Side-chain chemistry at an antibody interface with ribosomal protein uS19

A protein surface that mixes charged side chains, exposed backbone and nonpolar patches poses a twofold problem: a binder must cover the nonpolar groups while compensating the polar ones for the water they lose. The site considered here, on small ribosomal subunit protein uS19, is such a surface, and the binder is an antibody Fv. All structures are modelled, and every effect comes from comparing predicted interfaces rather than from measurement.

The target sequence is: MPRSVKKGPFYDNHLLVKVLKQKDLKNKKVIKTWSRRSTILPQFRGNTFAVYNGRVHIPVYINEDMVGHKLGEFSPTRTYRGHDKKDKKIQKK

The starting design is: VH: EVQLVQSGAEVKKPGESLKISCKGSGYDFDNYDIGWVRQMPGKGLEWMGIINEAIDFLRYSPSFQGQVTISADKSITTAYLQWSSLKASDTAMYYCARVSIQEHPGVVDLWGQGTLVTVSS VL: DIVMTQTPLSSPVTLGQPASISCRSSQSLVSKFKPTQLSWLQQRPGQPPRLLIYEVSNRFSGVPDRFSGSGAGTDFTLKISRVEAEDVGVYYCMQSKQEPYTFGGGTKVEIK

Predicted complex (target, then binder):
């Protein structure tokens, strides 16, 4: 469904603001985010986002091939493996 | 100078606790992960786990989960590896290592000098 | 876990002769959005490991050009074109495609 978007792709504006603030820095800071739904914009290239996956923030370096994808695609969750009940039993020991 | 400097060698008895350190300097500590690697006497390298406190990232290799605690204090650019109760089988060389998370992710480009831990009765 | 298998375990070499070290992964190291995350490390006697090659074939800064890496998928090779005395040590391949990161068992290069 690449052409039925009424409004541009979704992204949290604060991510773009942070990217632009460090555009010209040699040593860019890693950007911590929970925004798994944000679309990776061309301006995000060369930045690293620490993207939450339900347990931890996974560092994700952005290259050209990722543009147009969602940040969450690169920070997979571990809770969807069918072993969640086993993990809770381990905690009881 | 960019370096990882580890705490000195340790001689311990079984059942004792121990916390060893790895201090990074000369670079932006928050922009890299720190991994811990075990090398048992005469053996190869084993990945123990990885941490970046600034981004709340912490992962253990399955065989080390629950056996050690990895932590860090980014305010003093230091990572830690600790045992609550040492075993003779914990006798090994322990390295910390810097892991890139930016342009070349997963590349381990810097190693500490190692901390020899000897556990014997 | 991705198992990394190195061969040979030991490689005695005459000075000035080539050495070749093989590393095989139990799963493909190809990633759609990332370079193949296969590295080669050198550990000289009594020293910590150091990086030689990253992303299959890129020499790290300060590494002599007699070291070269190649391969793809599951099969990778480190070559030393002309072994020197300083090349004595143990060489490890390492994958960082997925956690836990894993190493090959090591290949000892020594002068015969």
């Amino acid at each position: 469904m690449p052409r039925s978007v009424k409004k541009g792709p979704f992204y949290d504006n604060h991510l773009l603001v942070k990217v632009l603030k460090q555009k010209d820095l040699k040593n860019k800071k890693v950007i911590k985010t929970w925004s798994r739904r944000s679309t990776i914009l061309p301006q995000f290239r060369g930045n690293t986002f620490a993207v939450y996956n339900g347990r931890v923030h996974i560092p994700v370096y952005i290259n050209e091939d990722m543009v147009g994808h969602k940040l969450g695609e690169f920070s997979p969750t571990r809770t969807y493996r069918g072993h969640d009940k086993k993990d809770k039993k381990i905690q009881k020991k | 100078e960019v370096q990882l400097v580890q705490s000195g060698a340790e001689v311990k008895k079984p059942g004792e606790s121990l916390k060893i350190s790895c201090k990074g300097s000369g670079y932006d500590f928050d922009n890299y992960d720190i991994g811990w690697v075990r090398q048992m006497p005469g053996k190869g390298l084993e990945w123990m786990g990885i941490i970046n406190e600034a981004i709340d990232f912490l992962r253990y290799s399955p065989s080390f989960q629950g056996q050690v605690t990895i932590s860090a204090d980014k305010s003093i650019t230091t990572a830690y590896l600790q045992w609550s109760s040492l075993k003779a089988s914990d006798t090994a060389m322990y390295y910390c290592a810097r892991v890139s998370i930016q342009e070349h992710p997963g590349v381990v480009d810097l190693w500490g000098q190692g901390t020899l831990v000897t556990v014997s009765s | 876990d991705i198992v990394m298998t190195q061969t040979p375990l030991s490689s005695p070499v005459t000075l000035g002769q080539p050495a070749s070290i093989s590393c095989r992964s139990s799963q493909s190291l190809v990633s759609k959005f990332k370079p193949t995350q296969l590295s080669w490390l050198q550990q000289r006697p009594g020293q910590p490991p150091r990086l030689l090659i990253y992303e299959v074939s890129n020499r790290f800064s300060g590494v002599p050009d007699r070291f070269s890496g190649s391969g793809a998928g599951t099969d990778f090779t480190l070559k030393i074109s002309r072994v020197e005395a300083e090349d004595v040590g143990v060489y490890y391949c390492m994958q960082s495609k997925q956690e836990p990161y894993t190493f090959g068992g090591g290949t000892k290069v020594e002068i015969k």

Binder residues are marked HC (heavy chain) or LC (light chain) and are numbered sequentially along each chain. Each variant is made from the running best and compared with it.

The first variant, HC R59Q in CDR-H2, outperforms the starting design in silico. The arginine only grazes target Asn53, Val56 and Ile58, and the glutamine is similarly peripheral, brushing target Ile58 and Arg78. Elsewhere, HC Gln102 stops packing against target Thr48, though it is hydrogen-bonded to that residue in the new model. The slight contacts at position 59 offer no clear explanation for the gain. This variant becomes the running best.

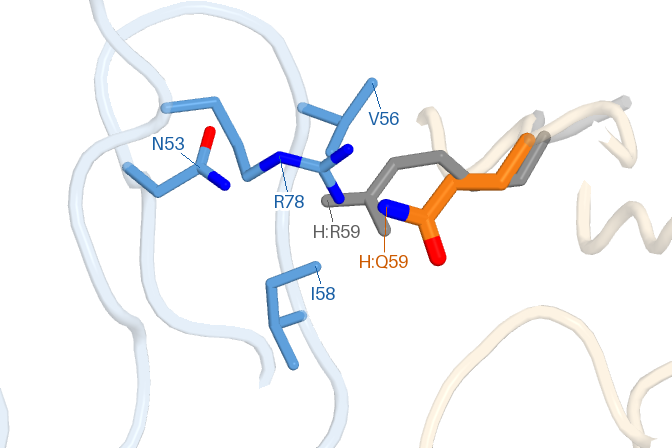
HC R59Q with target Asn53, Val56, Ile58 and Arg78, showing the old side chain in gray, the new one in orange and target residues in blue. In every panel, a dashed line is a polar contact in that particular model; a bond that most other predictions lack is treated as absent in the text.

HC Q102V, in CDR-H3, ranks far lower. Glutamine forms hydrogen bonds to target Thr48 and to the backbone of target Lys28, whereas valine makes only glancing contact with these residues and with target Val30 and Tyr61. A short hydrocarbon side chain cannot replace the amide's bonds, which probably accounts for the decline despite new contacts from HC Ile55 and HC Pro105.

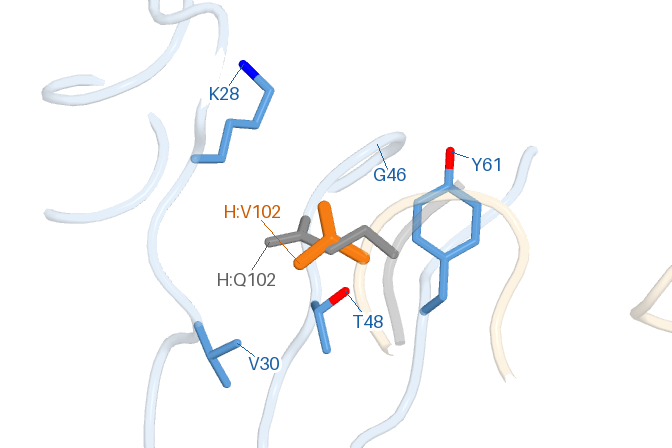
HC Q102V with target Lys28, Val30, Thr48 and Tyr61.

At the same position, HC Q102H is predicted to be tolerated, ranking about level with the running best. Histidine gives up the bond to the target Lys28 backbone but keeps the one to Thr48, suggesting that the latter matters more. With no gain in rank, glutamine stays.

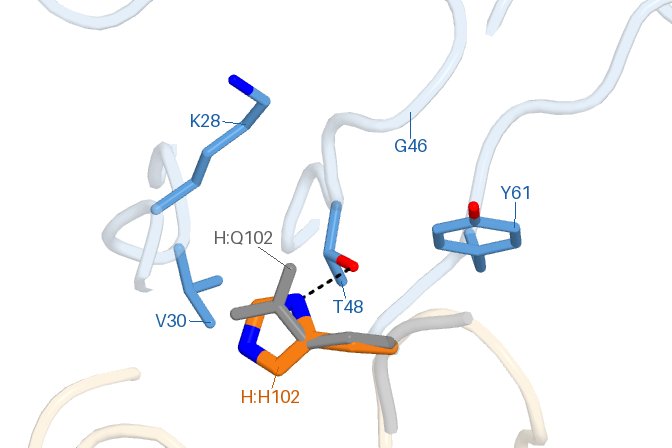
HC Q102H with target Lys28, Val30, Thr48 and Tyr61.

The CDR-H2 substitution HC F57L leaves the ranking essentially unchanged. Phenylalanine lies across target Val56, Ile58 and Pro59, while leucine retains only the packing against Val56, and the backbone hydrogen bond between HC Ile101 and target Thr48 also disappears. The ring's wider coverage thus seems dispensable, although the variant is not adopted.

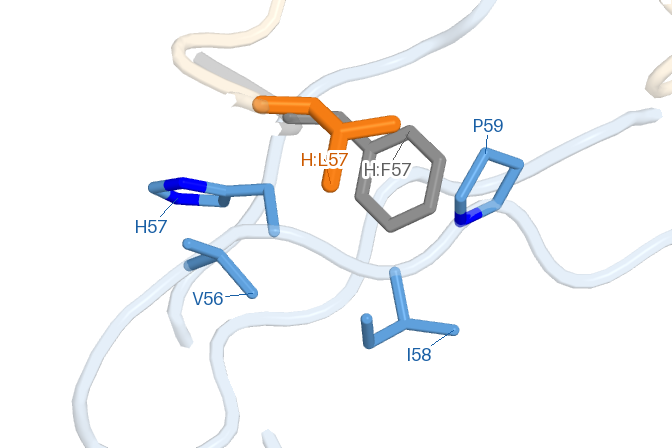
HC F57L beside target Val56, His57, Ile58 and Pro59.

HC I101L, in CDR-H3, underperforms in silico. Both isomers pack against target Val30 and Pro59 and make a backbone hydrogen bond with target Thr48. Nearby, HC Pro105 replaces HC Glu103 against target Tyr61. These contacts do not explain the loss, though moving the branch point away from the backbone may subtly worsen the fit.

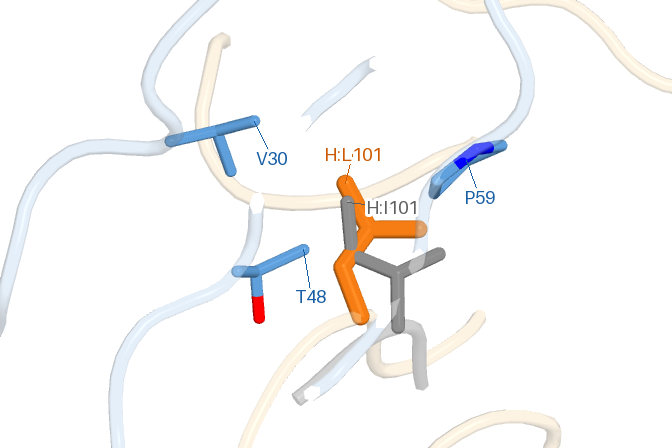
HC I101L with target Val30, Thr48 and Pro59.

The variant carrying HC Q102L ranks lower than the running best. Leucine is closer to glutamine in size than valine is, yet it too forfeits the hydrogen bonds to target Lys28 and Thr48 and merely skims the surface. Bulk alone appears to be a poor replacement for a polar group here.

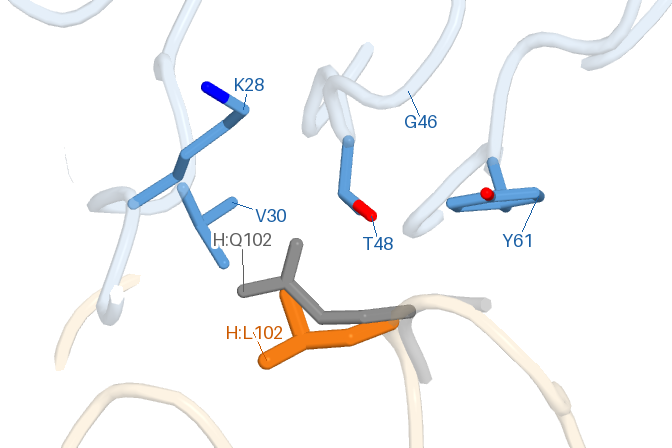
HC Q102L with target Lys28, Val30, Thr48 and Tyr61.

In CDR-L1, LC F33L is predicted to be damaging. Like phenylalanine, leucine makes a backbone hydrogen bond with target Asn63 and sits against target Asp65, Met66, His69 and Phe74. The variant even adds a salt bridge from LC Lys32 to target Glu73, and LC Lys34 settles against target Met66. The contacts therefore leave the decline unexplained, although a broad aromatic ring may fill this patch better.

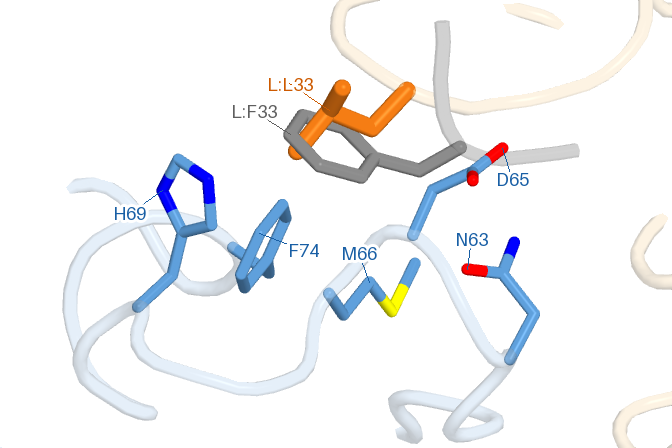
LC F33L among target Asn63, Asp65, Met66, His69 and Phe74.

HC D33N, in CDR-H1, ranks higher. Aspartate and asparagine each make only marginal contact with target Pro59, so no new interaction accounts for the gain. One possibility is that a neutral amide is less costly than a carboxylate to shield from water beside a nonpolar residue. The substitution joins HC R59Q in the running best.

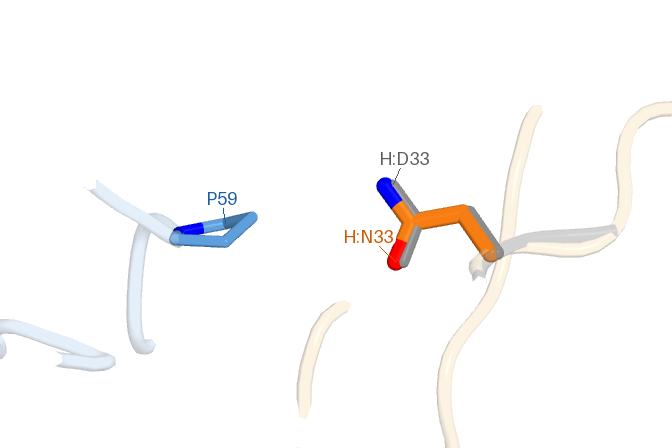
HC D33N near target Pro59.

Applied to this new background, HC I101L again underperforms in silico. Leucine keeps the backbone bond with target Thr48 and the contact with Pro59, but this time loses isoleucine's packing against target Val30. Its neighbour HC Gln102 also loses its hydrogen bond to target Thr48 and rests against Tyr61. Both leucine variants suggest that isoleucine's shape helps to seat this loop.

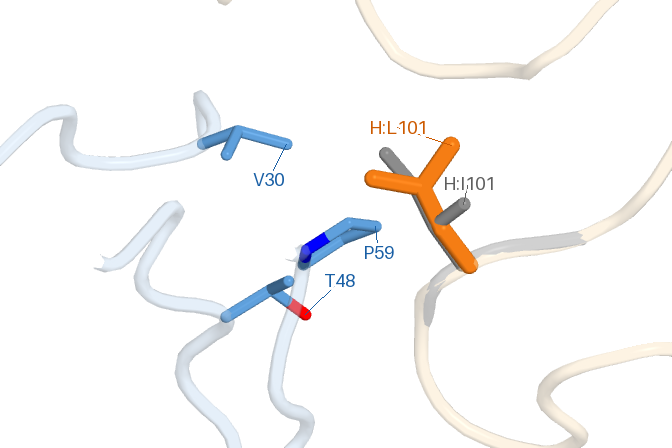
HC I101L with target Val30, Thr48 and Pro59.

HC N31W, in CDR-H1, is predicted to be severely damaging. Asparagine hydrogen-bonds to the target backbone at Lys28 and Val30, whereas tryptophan simply lies against target Asn27, Lys28 and Lys29. Although some packing appears elsewhere, the salt bridge from HC Asp28 to target Lys29 is lost, as is the packing of HC Ile101 against target Val30. The large indole plausibly disturbs a region suited to a compact polar residue.

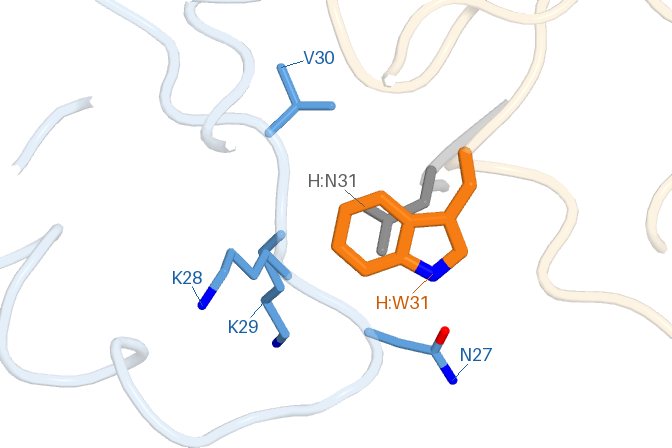
HC N31W beside target Asn27, Lys28, Lys29 and Val30.

With HC L58F, in CDR-H2, the design outperforms the running best in silico. Leucine scarcely reaches target Val56, but phenylalanine packs against it. The larger ring probably buries more nonpolar surface, and it does so without displacing other contacts. It is carried forward alongside HC R59Q and HC D33N.

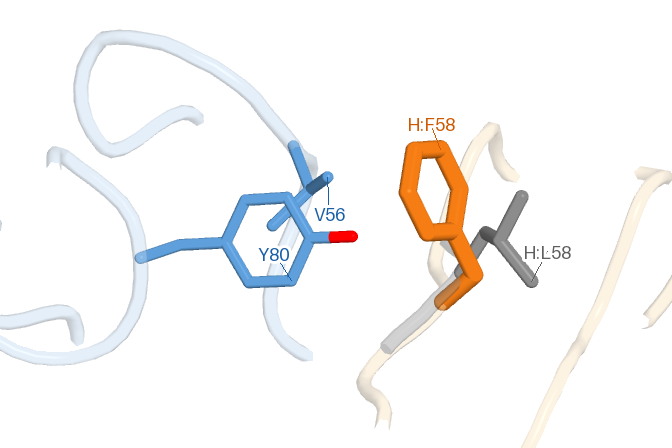
HC L58F with target Val56 and Tyr80.

On the updated running best, HC Q102H makes no appreciable difference to the ranking. As before, histidine preserves the hydrogen bond to target Thr48 and drops the one to the Lys28 backbone. Its ring nitrogens can apparently stand in for the amide, but glutamine is retained.

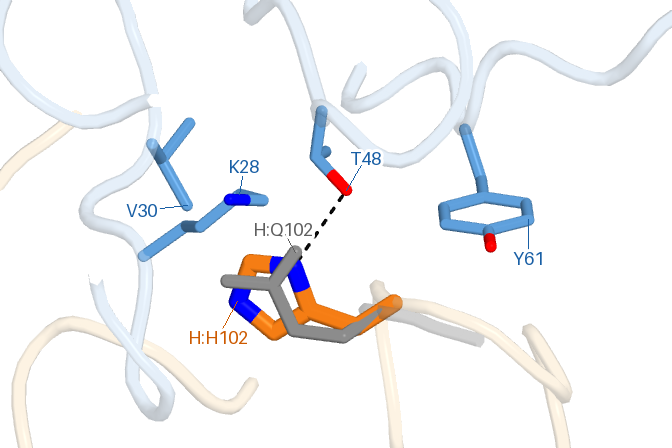
HC Q102H with target Lys28, Val30, Thr48 and Tyr61.

HC Q102V ranks lower in this background. Glutamine's hydrogen bonds give way to faint contact with target Thr48 and Tyr61. Across the substitutions at this position, those that keep the Thr48 bond hold their rank and those that lose it fall, which supports a role for that bond.

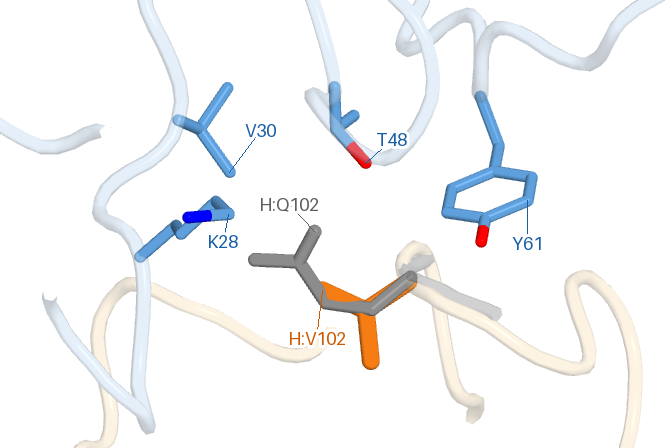
HC Q102V with target Lys28, Val30, Thr48 and Tyr61.

The reversion HC Q59R is predicted to be roughly neutral. Glutamine lightly touches target Ile58, while the restored arginine lies near the like charge of target Arg55. Repulsion might be expected, but no clear penalty appears, so glutamine's earlier advantage seems to depend on context and cannot be assigned simply to charge. Glutamine remains in place.

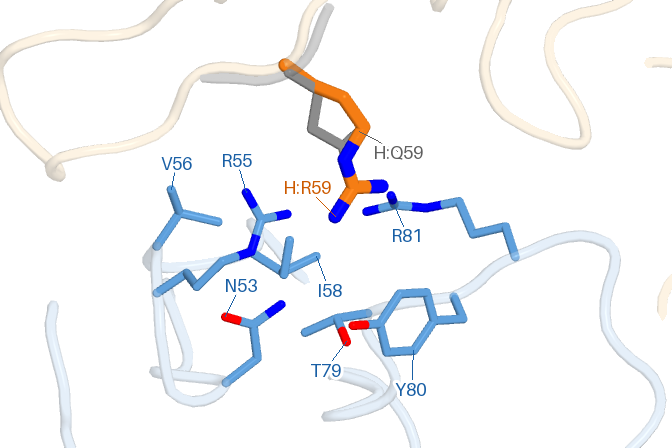
HC Q59R with target Asn53, Arg55, Val56 and Ile58.

HC I55M, in CDR-H2, underperforms by a wide margin in silico. Methionine meets the same target residues as isoleucine, namely Val30, Ala50 and Pro59. The differences arise in CDR-H3, where HC Ile101 loses its backbone bond with target Thr48 and HC Gln102 replaces HC Pro105 against target Tyr61. Since HC F57L loses that same bond without penalty, a poorer fit of the long, flexible methionine may be the more important factor.

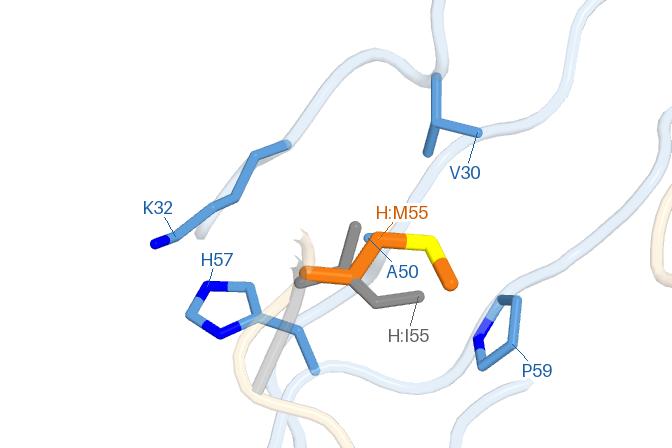
HC I55M with target Val30, Lys32, Ala50, His57 and Pro59.

The best design overall combines HC D33N, HC L58F and HC R59Q. It ranks far higher than the starting design, and its interface is predicted with confidence.

Its sequence is: VH: EVQLVQSGAEVKKPGESLKISCKGSGYDFDNYNIGWVRQMPGKGLEWMGIINEAIDFFQYSPSFQGQVTISADKSITTAYLQWSSLKASDTAMYYCARVSIQEHPGVVDLWGQGTLVTVSS VL: DIVMTQTPLSSPVTLGQPASISCRSSQSLVSKFKPTQLSWLQQRPGQPPRLLIYEVSNRFSGVPDRFSGSGAGTDFTLKISRVEAEDVGVYYCMQSKQEPYTFGGGTKVEIK

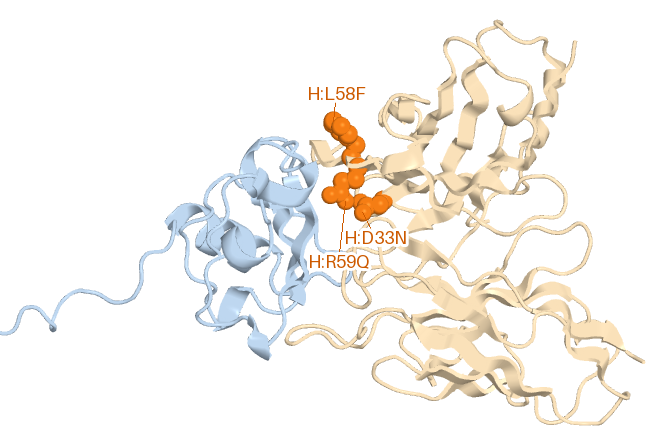
The whole final complex, with the target in pale blue, the binder in pale orange and side chains that differ from the start as orange spheres.

Against this target, the predictions favor a nonpolar centre of specific shape. Isoleucines at HC 55 and HC 101 cover target Val30 and Pro59, phenylalanine at HC 58 reaches target Val56, and HC 57 accepts either phenylalanine or leucine. Phenylalanine is also preferred at LC 33, against target Met66, His69 and Phe74.

Around that centre, the favored side chains are polar: asparagine at HC 31 for the target Lys28 backbone, and glutamine or histidine at HC 102 for target Thr48. HC Asp28 and HC Asp56 form modelled salt bridges with target Lys29 and Lys32, respectively, though neither is tested by substitution. At the margins, asparagine is preferred to aspartate at HC 33, while the preference for glutamine at HC 59 is less certain. The predictions argue against aliphatic residues at HC 102, tryptophan at HC 31, and the seemingly conservative choices of methionine at HC 55 and leucine at HC 101 or LC 33.